# Redesigning a minibinder against a WapI family immunity protein

The starting design is a 69-residue minibinder, and its target is a WapI family immunity protein from Mucilaginibacter, possibly a single domain of it.

Target sequence: MLNKIQNQIQDIDPDLKIGSLYLWVEGYTADNQIGQGDMAYLKAPTLLDSENMVIFSPTSQAPLFSIRKLLNDLVNVYNNIEIQQAIEFEPVDSEFSLSLKNNFGQILLVIRYNSWSHNTNLEFEERIDQSYLPAIIRDLEKILERFA

Starting binder: MYYLIIQPKDDDDYFFIKIPFDKDNIDKLKKLVDLYGDANYQFIFVDDDGEEEELTAEEVRDLIKELAQ

Modelled complex:
Amino acid sequence: MLNKIQNQIQDIDPDLKIGSLYLWVEGYTADNQIGQGDMAYLKAPTLLDSENMVIFSPTSQAPLFSIRKLLNDLVNVYNNIEIQQAIEFEPVDSEFSLSLKNNFGQILLVIRYNSWSHNTNLEFEERIDQSYLPAIIRDLEKILERFA
Amino acid sequence: MYYLIIQPKDDDDYFFIKIPFDKDNIDKLKKLVDLYGDANYQFIFVDDDGEEEELTAEEVRDLIKELAQ
């Protein structure tokens, strides 16, 4: 039974993949969010699927302005890969946050789950390289096109 | 490999954590049992064959203690 839910999630292509973090955009959190522009909140369940732990958070949400900021920050990192810099993705009222540190194309991801509703306070590190950034950027662009 | 799954008892809440039940994760396992050991969550132990057994927090703590030996 339990692996059944995990298998069902894996059958649906994520809207965004950042390292081991997967995110699906279900839509606006409510009808009154339509027409709010970048202040609108999206309902976006997340799955962290790392080699040592799997966490599914069905209640994650993010405002469009946070998604746009992440896109802009990642484009800047990709275009200036020789500059050591850090990005923070901290959606308001979200159950997760993400730090990205670029060191000459070697990227350290820190994914944090801080959820009041599920008592989660966990942190995960992984390393990726710059070659993964174009796909992340494209995914973010597609999300923003759907809701812009 | 042996796993511990933590999930809400509420069937409408699909939140879960799945973690290998091994010596490398003892500290995390202890923290998770303390964090989720109240009445709103269930612990499910999964063996090598995928067989599931629901355990109490005390039973999970006993298994962690045995694992640490």

All structures and binding outcomes here are computed, not measured.

The binder's second strand runs alongside a target strand, with binder Phe16 and Lys18 making backbone hydrogen bonds to target Phe56 and Val54. Between them, binder Ile17 rests against target Met53 and Ile55. Binder Ile5 and Ile44 meet target Leu2, while Leu35 and Tyr36, on the binder's first helix, face target His118, Asn119 and Thr120.

1. According to the prediction, Pro8Val/Asn25Glu/Tyr41Phe makes the binder no better or worse at holding the target. Binder Phe41, lacking tyrosine's hydroxyl, settles against target His118, but binder Tyr36 loses its hydrogen bond to target Thr120. Both loop swaps stay peripheral. The starting design is retained.

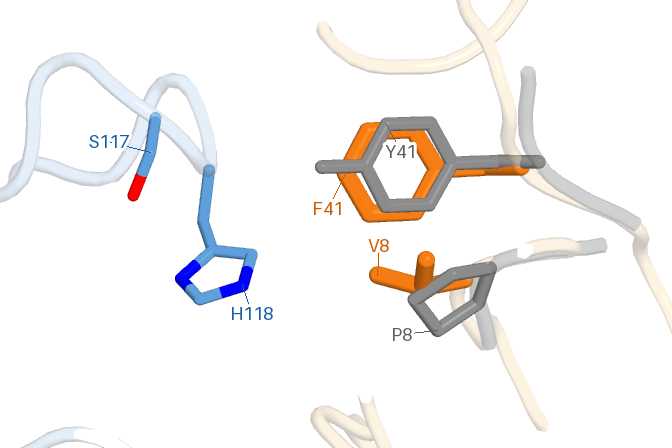
Tyr41Phe and Pro8Val near target Ser117 and His118, with old side chains gray, new ones orange and target residues blue. Dashes in these pictures mark polar contacts in a single prediction; the text goes by what most predictions agree on, which may be fewer bonds.

2. Predicted affinity with Ile17Ser: a steep decline from the starting design. No reliable binding arrangement emerges, and the swap is dropped. Small, polar serine probably cannot cover the greasy surface of target Met53 and Ile55 as isoleucine does.

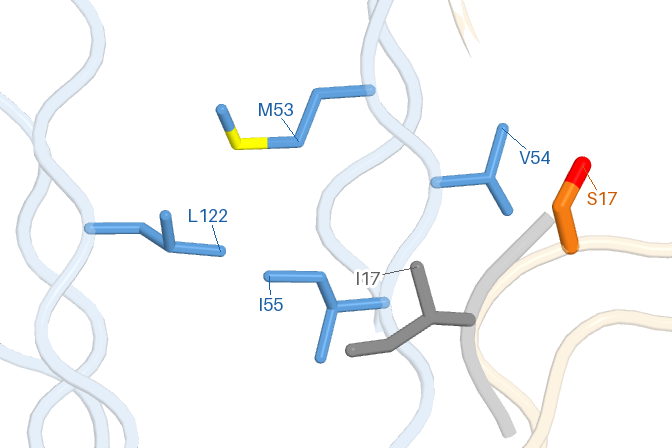
Ile17Ser with target Met53, Val54, Ile55 and Leu122.

3. This step is Tyr14Gly/Leu35Asp, and predicted affinity improves. Binder Gly14 gives up the tyrosine's packing against target Phe56. On the helix, binder Asp35 trades leucine's contact with target Asn119 for a hydrogen bond to target Thr120, and binder Lys31 bonds to the Asn119 backbone. A more flexible loop or a better polar match could be responsible. Both swaps are carried forward.

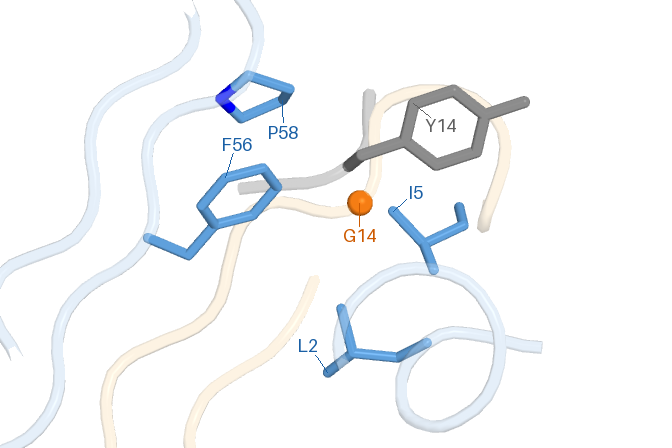
Tyr14Gly with target Leu2, Ile5, Phe56 and Pro58.

4. Gly14Ile/Tyr36Leu/Glu52Thr is predicted to make the binder worse at holding the target. Binder Ile14 only grazes target Phe56 and Pro58, binder Leu36 keeps target Thr120 but loses His118, and binder position 52 makes no lasting contact before or after. The binder also shifts. Lost loop flexibility or the missing aromatic ring may be the cost; nothing is kept.

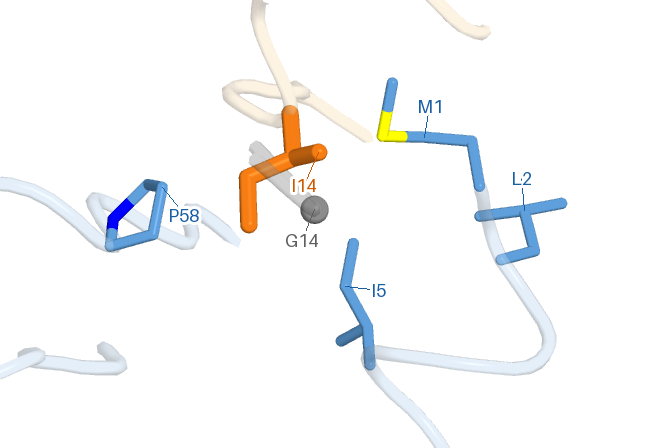
Gly14Ile with target Met1, Leu2, Ile5 and Pro58.

5. Predicted affinity with Phe15Trp/Phe16Trp/Leu32Trp: far below the best design so far. Beforehand, binder Phe15 meets target Tyr113, binder Phe16 lies among target Leu2, Gln6, Val54 and Phe56, and binder Leu32 skims target Thr120 and Leu122. The variant cannot be placed with confidence and is discarded. Crowding by the larger rings is plausible, but no single swap can be blamed.

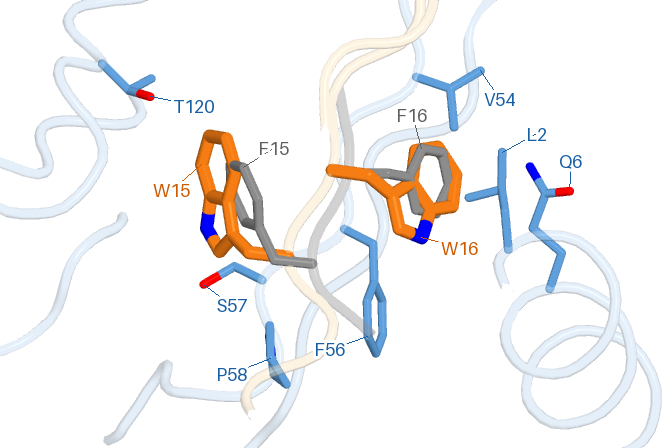
Phe15Trp and Phe16Trp with target Leu2, Gln6, Val54, Phe56 and Pro58.

6. Next is Phe16Met, and predicted affinity is about unchanged. The backbone bond to target Phe56 survives as the binder shifts, and methionine exchanges target Gln6 and Val54 for Met1 and Ile5. A flexible hydrophobic chain apparently can stand in for the ring, though Phe16 stays.

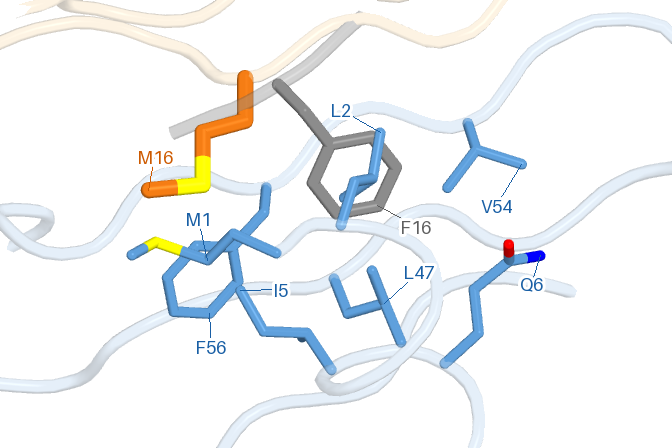
Phe16Met with target Met1, Leu2, Ile5, Val54 and Phe56.

7. By the prediction, Asp11Ser/Asp13Leu leaves the binder's hold much as it was. Binder position 11 has no stable contact either way, binder Leu13 loosens the aspartate's contact with target Pro58, and binder Asp38 gains a hydrogen bond to target His118. These loop charges seem dispensable here. Neither swap is kept.

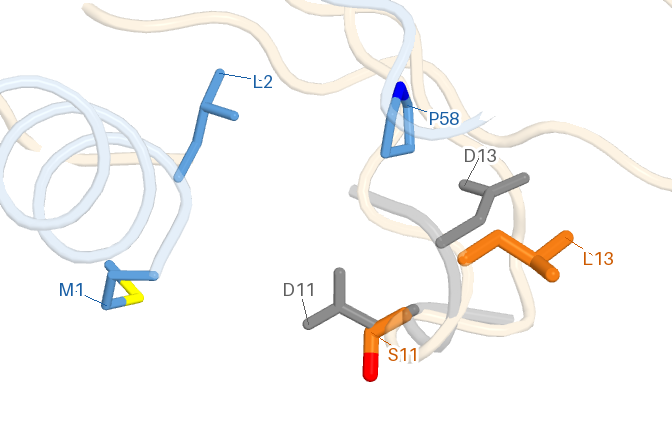
Asp13Leu and Asp11Ser with target Met1, Leu2 and Pro58.

8. Predicted affinity with Asp13His/Phe16Trp: level with the best design so far, which stands. Binder His13 loses target Pro58, while binder Trp16 spreads across target Met1, Leu2, Ile5, Phe56 and Pro58 with its backbone bond intact. Since tryptophan can fit here, the loss in step 5 more likely involves binder position 15 or 32.

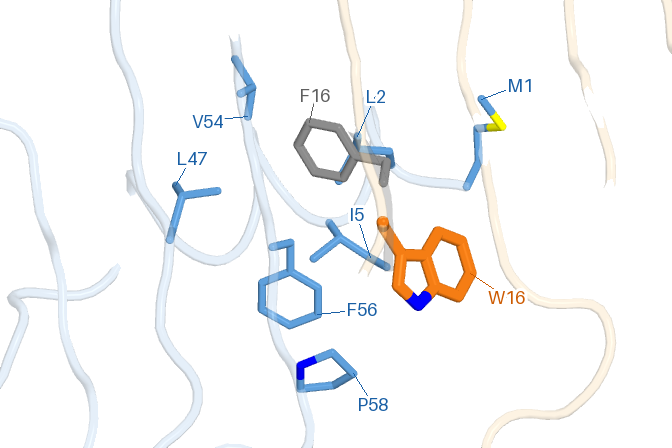
Phe16Trp with target Met1, Leu2, Ile5, Phe56 and Pro58.

9. This step is Asp35Glu/Tyr41Trp, and predicted affinity is maintained. Binder position 35 exchanges its bond to target Thr120 for a backbone hydrogen bond with target Asn119. Binder Trp41 leans on target His118 as tyrosine did, while binder Tyr36 loses that contact. Acid for acid and ring for ring seem an even trade, and neither is adopted.

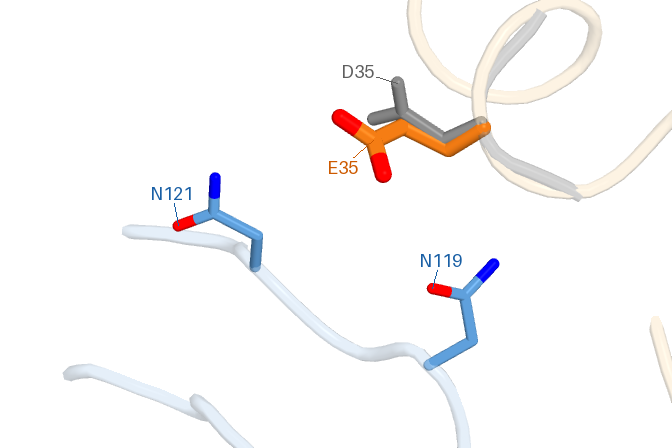
Asp35Glu near target Asn119 and Asn121, with the old binder laid onto the new pose.

10. According to the prediction, Phe15Leu/Leu32Lys makes the binder far worse at holding the target. No dependable pose is found, and both swaps are dropped. Leucine removes the binder ring that met target Tyr113, and lysine brings a charge near hydrophobic target Leu122. Either could be harmful.

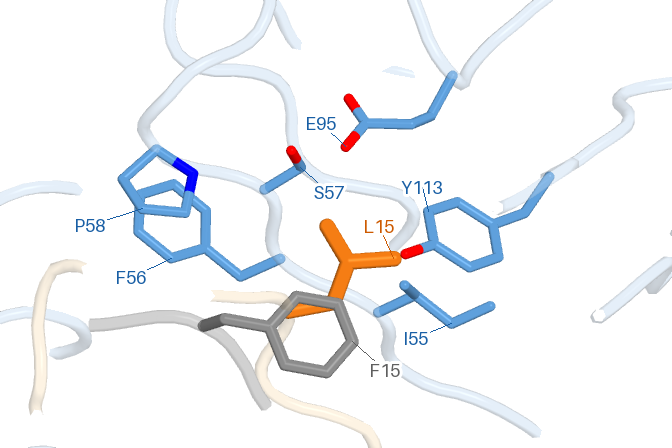
Phe15Leu laid onto the earlier design's pose, with target Ile55, Pro58, Glu95 and Tyr113.

11. Predicted affinity with Tyr36His: an improvement over the best design so far. Where tyrosine lay against target His118 and Thr120, histidine hydrogen-bonds to Thr120 and to the backbone of target His118 and Asn119. Its compact ring can both donate and accept hydrogen bonds, which probably suits this polar edge. Binder Asp35 moves its bond from target Thr120 to Asn119. The swap is carried forward.

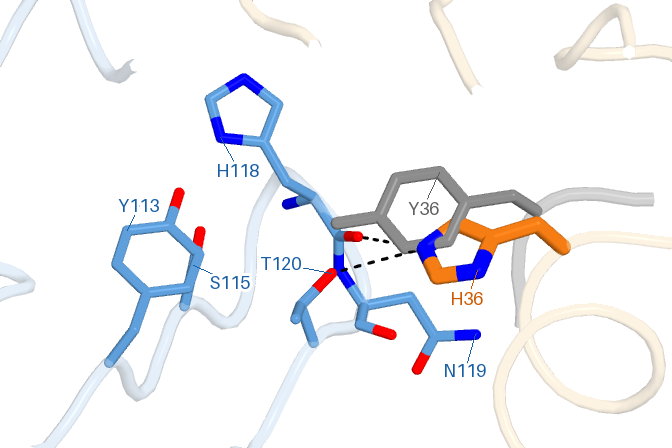
Tyr36His with target Tyr113, His118, Asn119 and Thr120.

12. Next is Tyr41Leu, and predicted affinity worsens. Binder Tyr41, on the third strand, now hydrogen-bonds to the backbone of target His118, whereas leucine only brushes that residue. Phenylalanine and tryptophan were tolerated in earlier combinations, so an aromatic ring's reach may matter as much as the hydroxyl. Tyr41 stays.

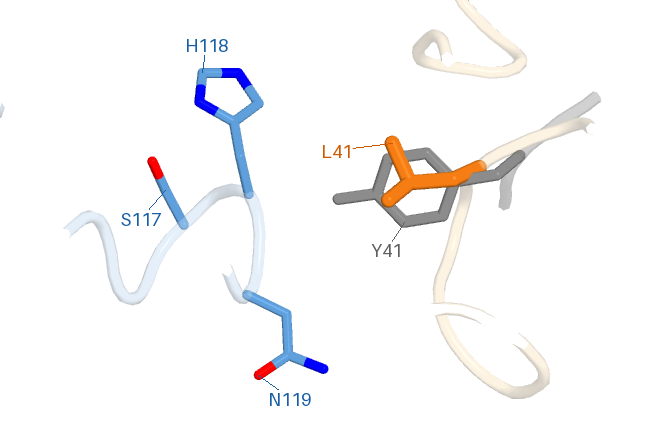
Tyr41Leu with target Ser117, His118 and Asn119.

13. Lys18Phe is predicted to leave the binder neither better nor worse at holding the target. The ring adds packing against target Met1, Leu2, Ile5 and Val54, and the backbone bond to Val54 persists. However, the binder shifts, separating its Ile5 from target Leu2 and its Phe16 from target Val54. Gains and losses may cancel, and Lys18 remains.

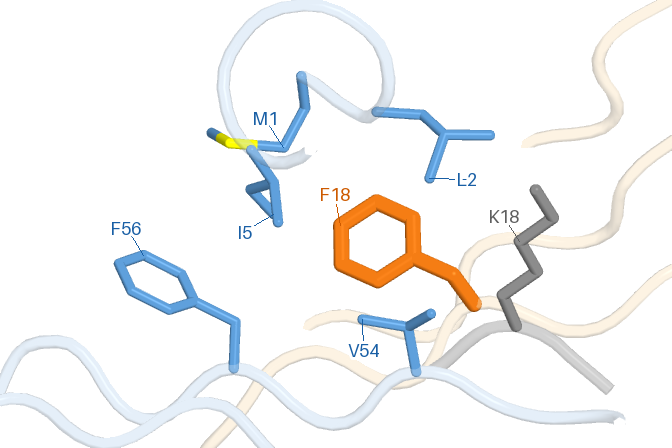
Lys18Phe with target Met1, Leu2, Ile5, Val54 and Phe56.

14. Predicted affinity with Ile5Val/Pro8Glu/Val46Ile: a gain over the best design so far. Binder Val5 still touches target Leu2, binder Glu8 reaches target His118 where proline made no lasting contact, and binder position 46 stays off the interface. Elsewhere, binder Lys18 bonds to target Asn3 and binder Lys28 meets target Met53. The credit cannot be divided, and all three swaps are carried forward.

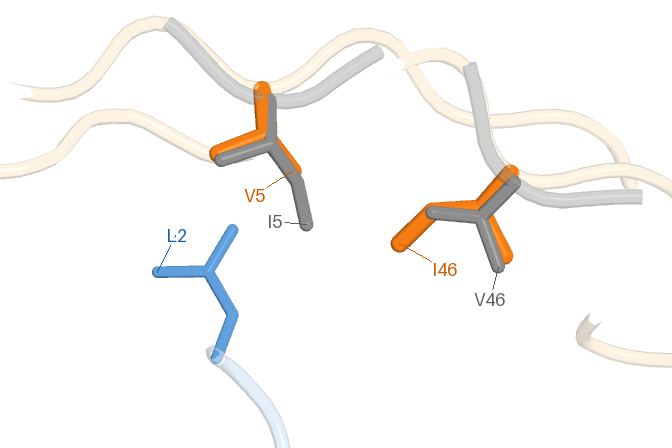
Ile5Val and Val46Ile with target Leu2.

15. This step is Ile17Val/Pro20Asn, and predicted affinity holds steady. Binder Val17 keeps target Ile55 but loses Leu122. Binder Asn20, which has the backbone NH that proline lacks, adds hydrogen bonds to the backbone of target Glu51 and Asn52. Extra strand pairing may offset reduced packing. Neither swap is kept.

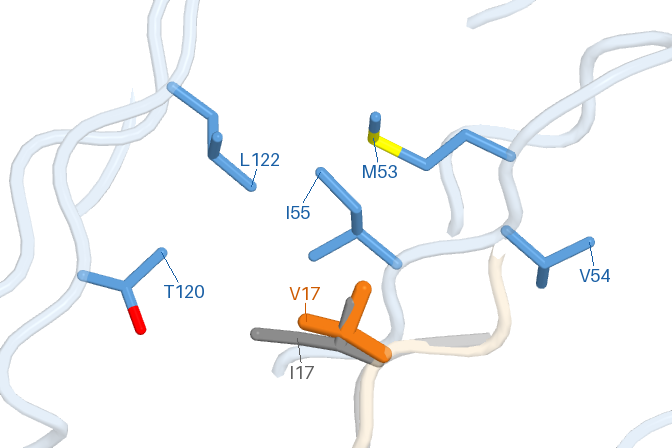
Ile17Val with target Met53, Ile55 and Leu122.

16. According to the prediction, Phe15Pro greatly weakens the binder's hold. Binder Phe15 lies against target Tyr113 and His118, while proline meets only target Pro58. Losing the aromatic ring is a likely cause, though proline may also distort the loop leading into the binder's second strand. The swap is rejected.

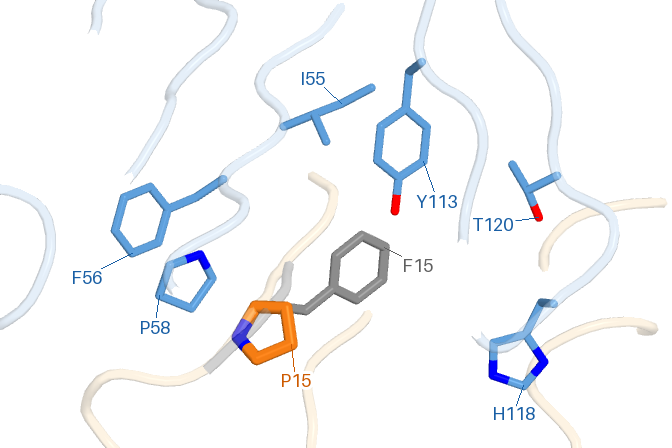
Phe15Pro with target Ile55, Pro58, Tyr113 and His118.

17. Predicted affinity with Pro20Lys/Asn25Leu: an improvement over the best design so far. Binder Lys20 keeps proline's contact with target Asn52 and adds bonds to the backbone of target Glu51 and Asn52. Binder Leu25 newly rests on that asparagine, and binder Gln7, Asp12 and Gly14 gain hydrogen bonds to the target's N-terminus. Binder Asn20 made the same bonds as Lys20 in step 15 without a net gain, so pairing alone may not explain this. Both swaps are carried forward.

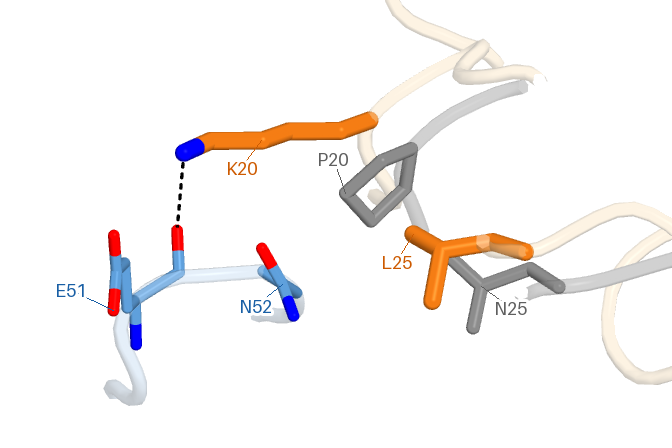
Pro20Lys and Asn25Leu with target Glu51 and Asn52.

18. Next is Ile17Glu, and predicted affinity worsens sharply. The variant has no trustworthy pose and is dropped. Burying a carboxylate where isoleucine covers target Met53 and Ile55 would probably be costly, consistent with the result for serine.

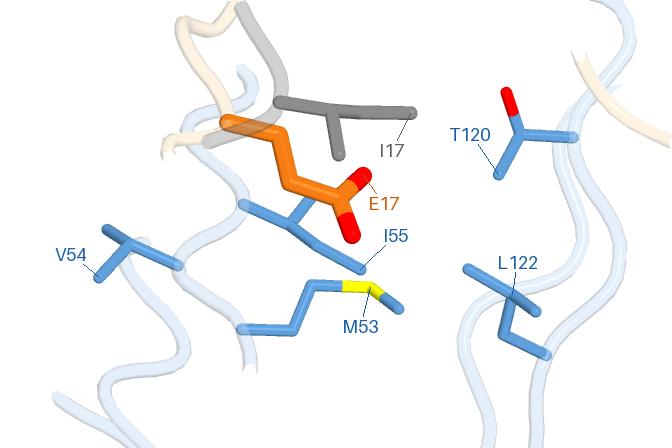
Ile17Glu laid onto the earlier design's pose, with target Met53, Ile55 and Leu122.

The best design overall comes from step 17 and is predicted to bind far better than the start, with a confidently modelled interface. It carries Ile5Val/Pro8Glu/Tyr14Gly/Pro20Lys/Asn25Leu/Leu35Asp/Tyr36His/Val46Ile.

Final binder: MYYLVIQEKDDDDGFFIKIKFDKDLIDKLKKLVDDHGDANYQFIFIDDDGEEEELTAEEVRDLIKELAQ

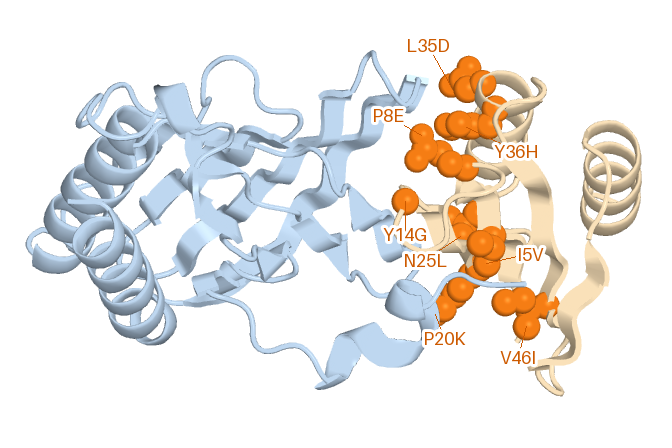
The final complex, with the target pale blue, the binder pale orange and side chains that differ from the start as orange spheres.

The predictions favor a binder whose positions 16, 18 and 20 pair through the backbone with target Phe56, Val54 and Asn52, which calls for a residue other than proline at 20. Binder position 17 needs a hydrophobic side chain over target Met53 and Ile55, while 16 accepts phenylalanine, methionine or tryptophan. Aliphatic residues at binder positions 5, 44 and 46 cover target Leu2.

Around target Tyr113 and His118 to Thr120, the predictions favor phenylalanine at binder position 15, a hydrogen-bonding histidine at 36 and an aromatic ring at 41. Binder Glu8, Gly14, Leu25 and Asp35 accompany gains, but only in combinations. The swaps to avoid are polar or charged residues at 17, proline at 15 and leucine at 41. Bulk or charge at binder position 32 is also suspect, though it is never tested apart from a swap at 15.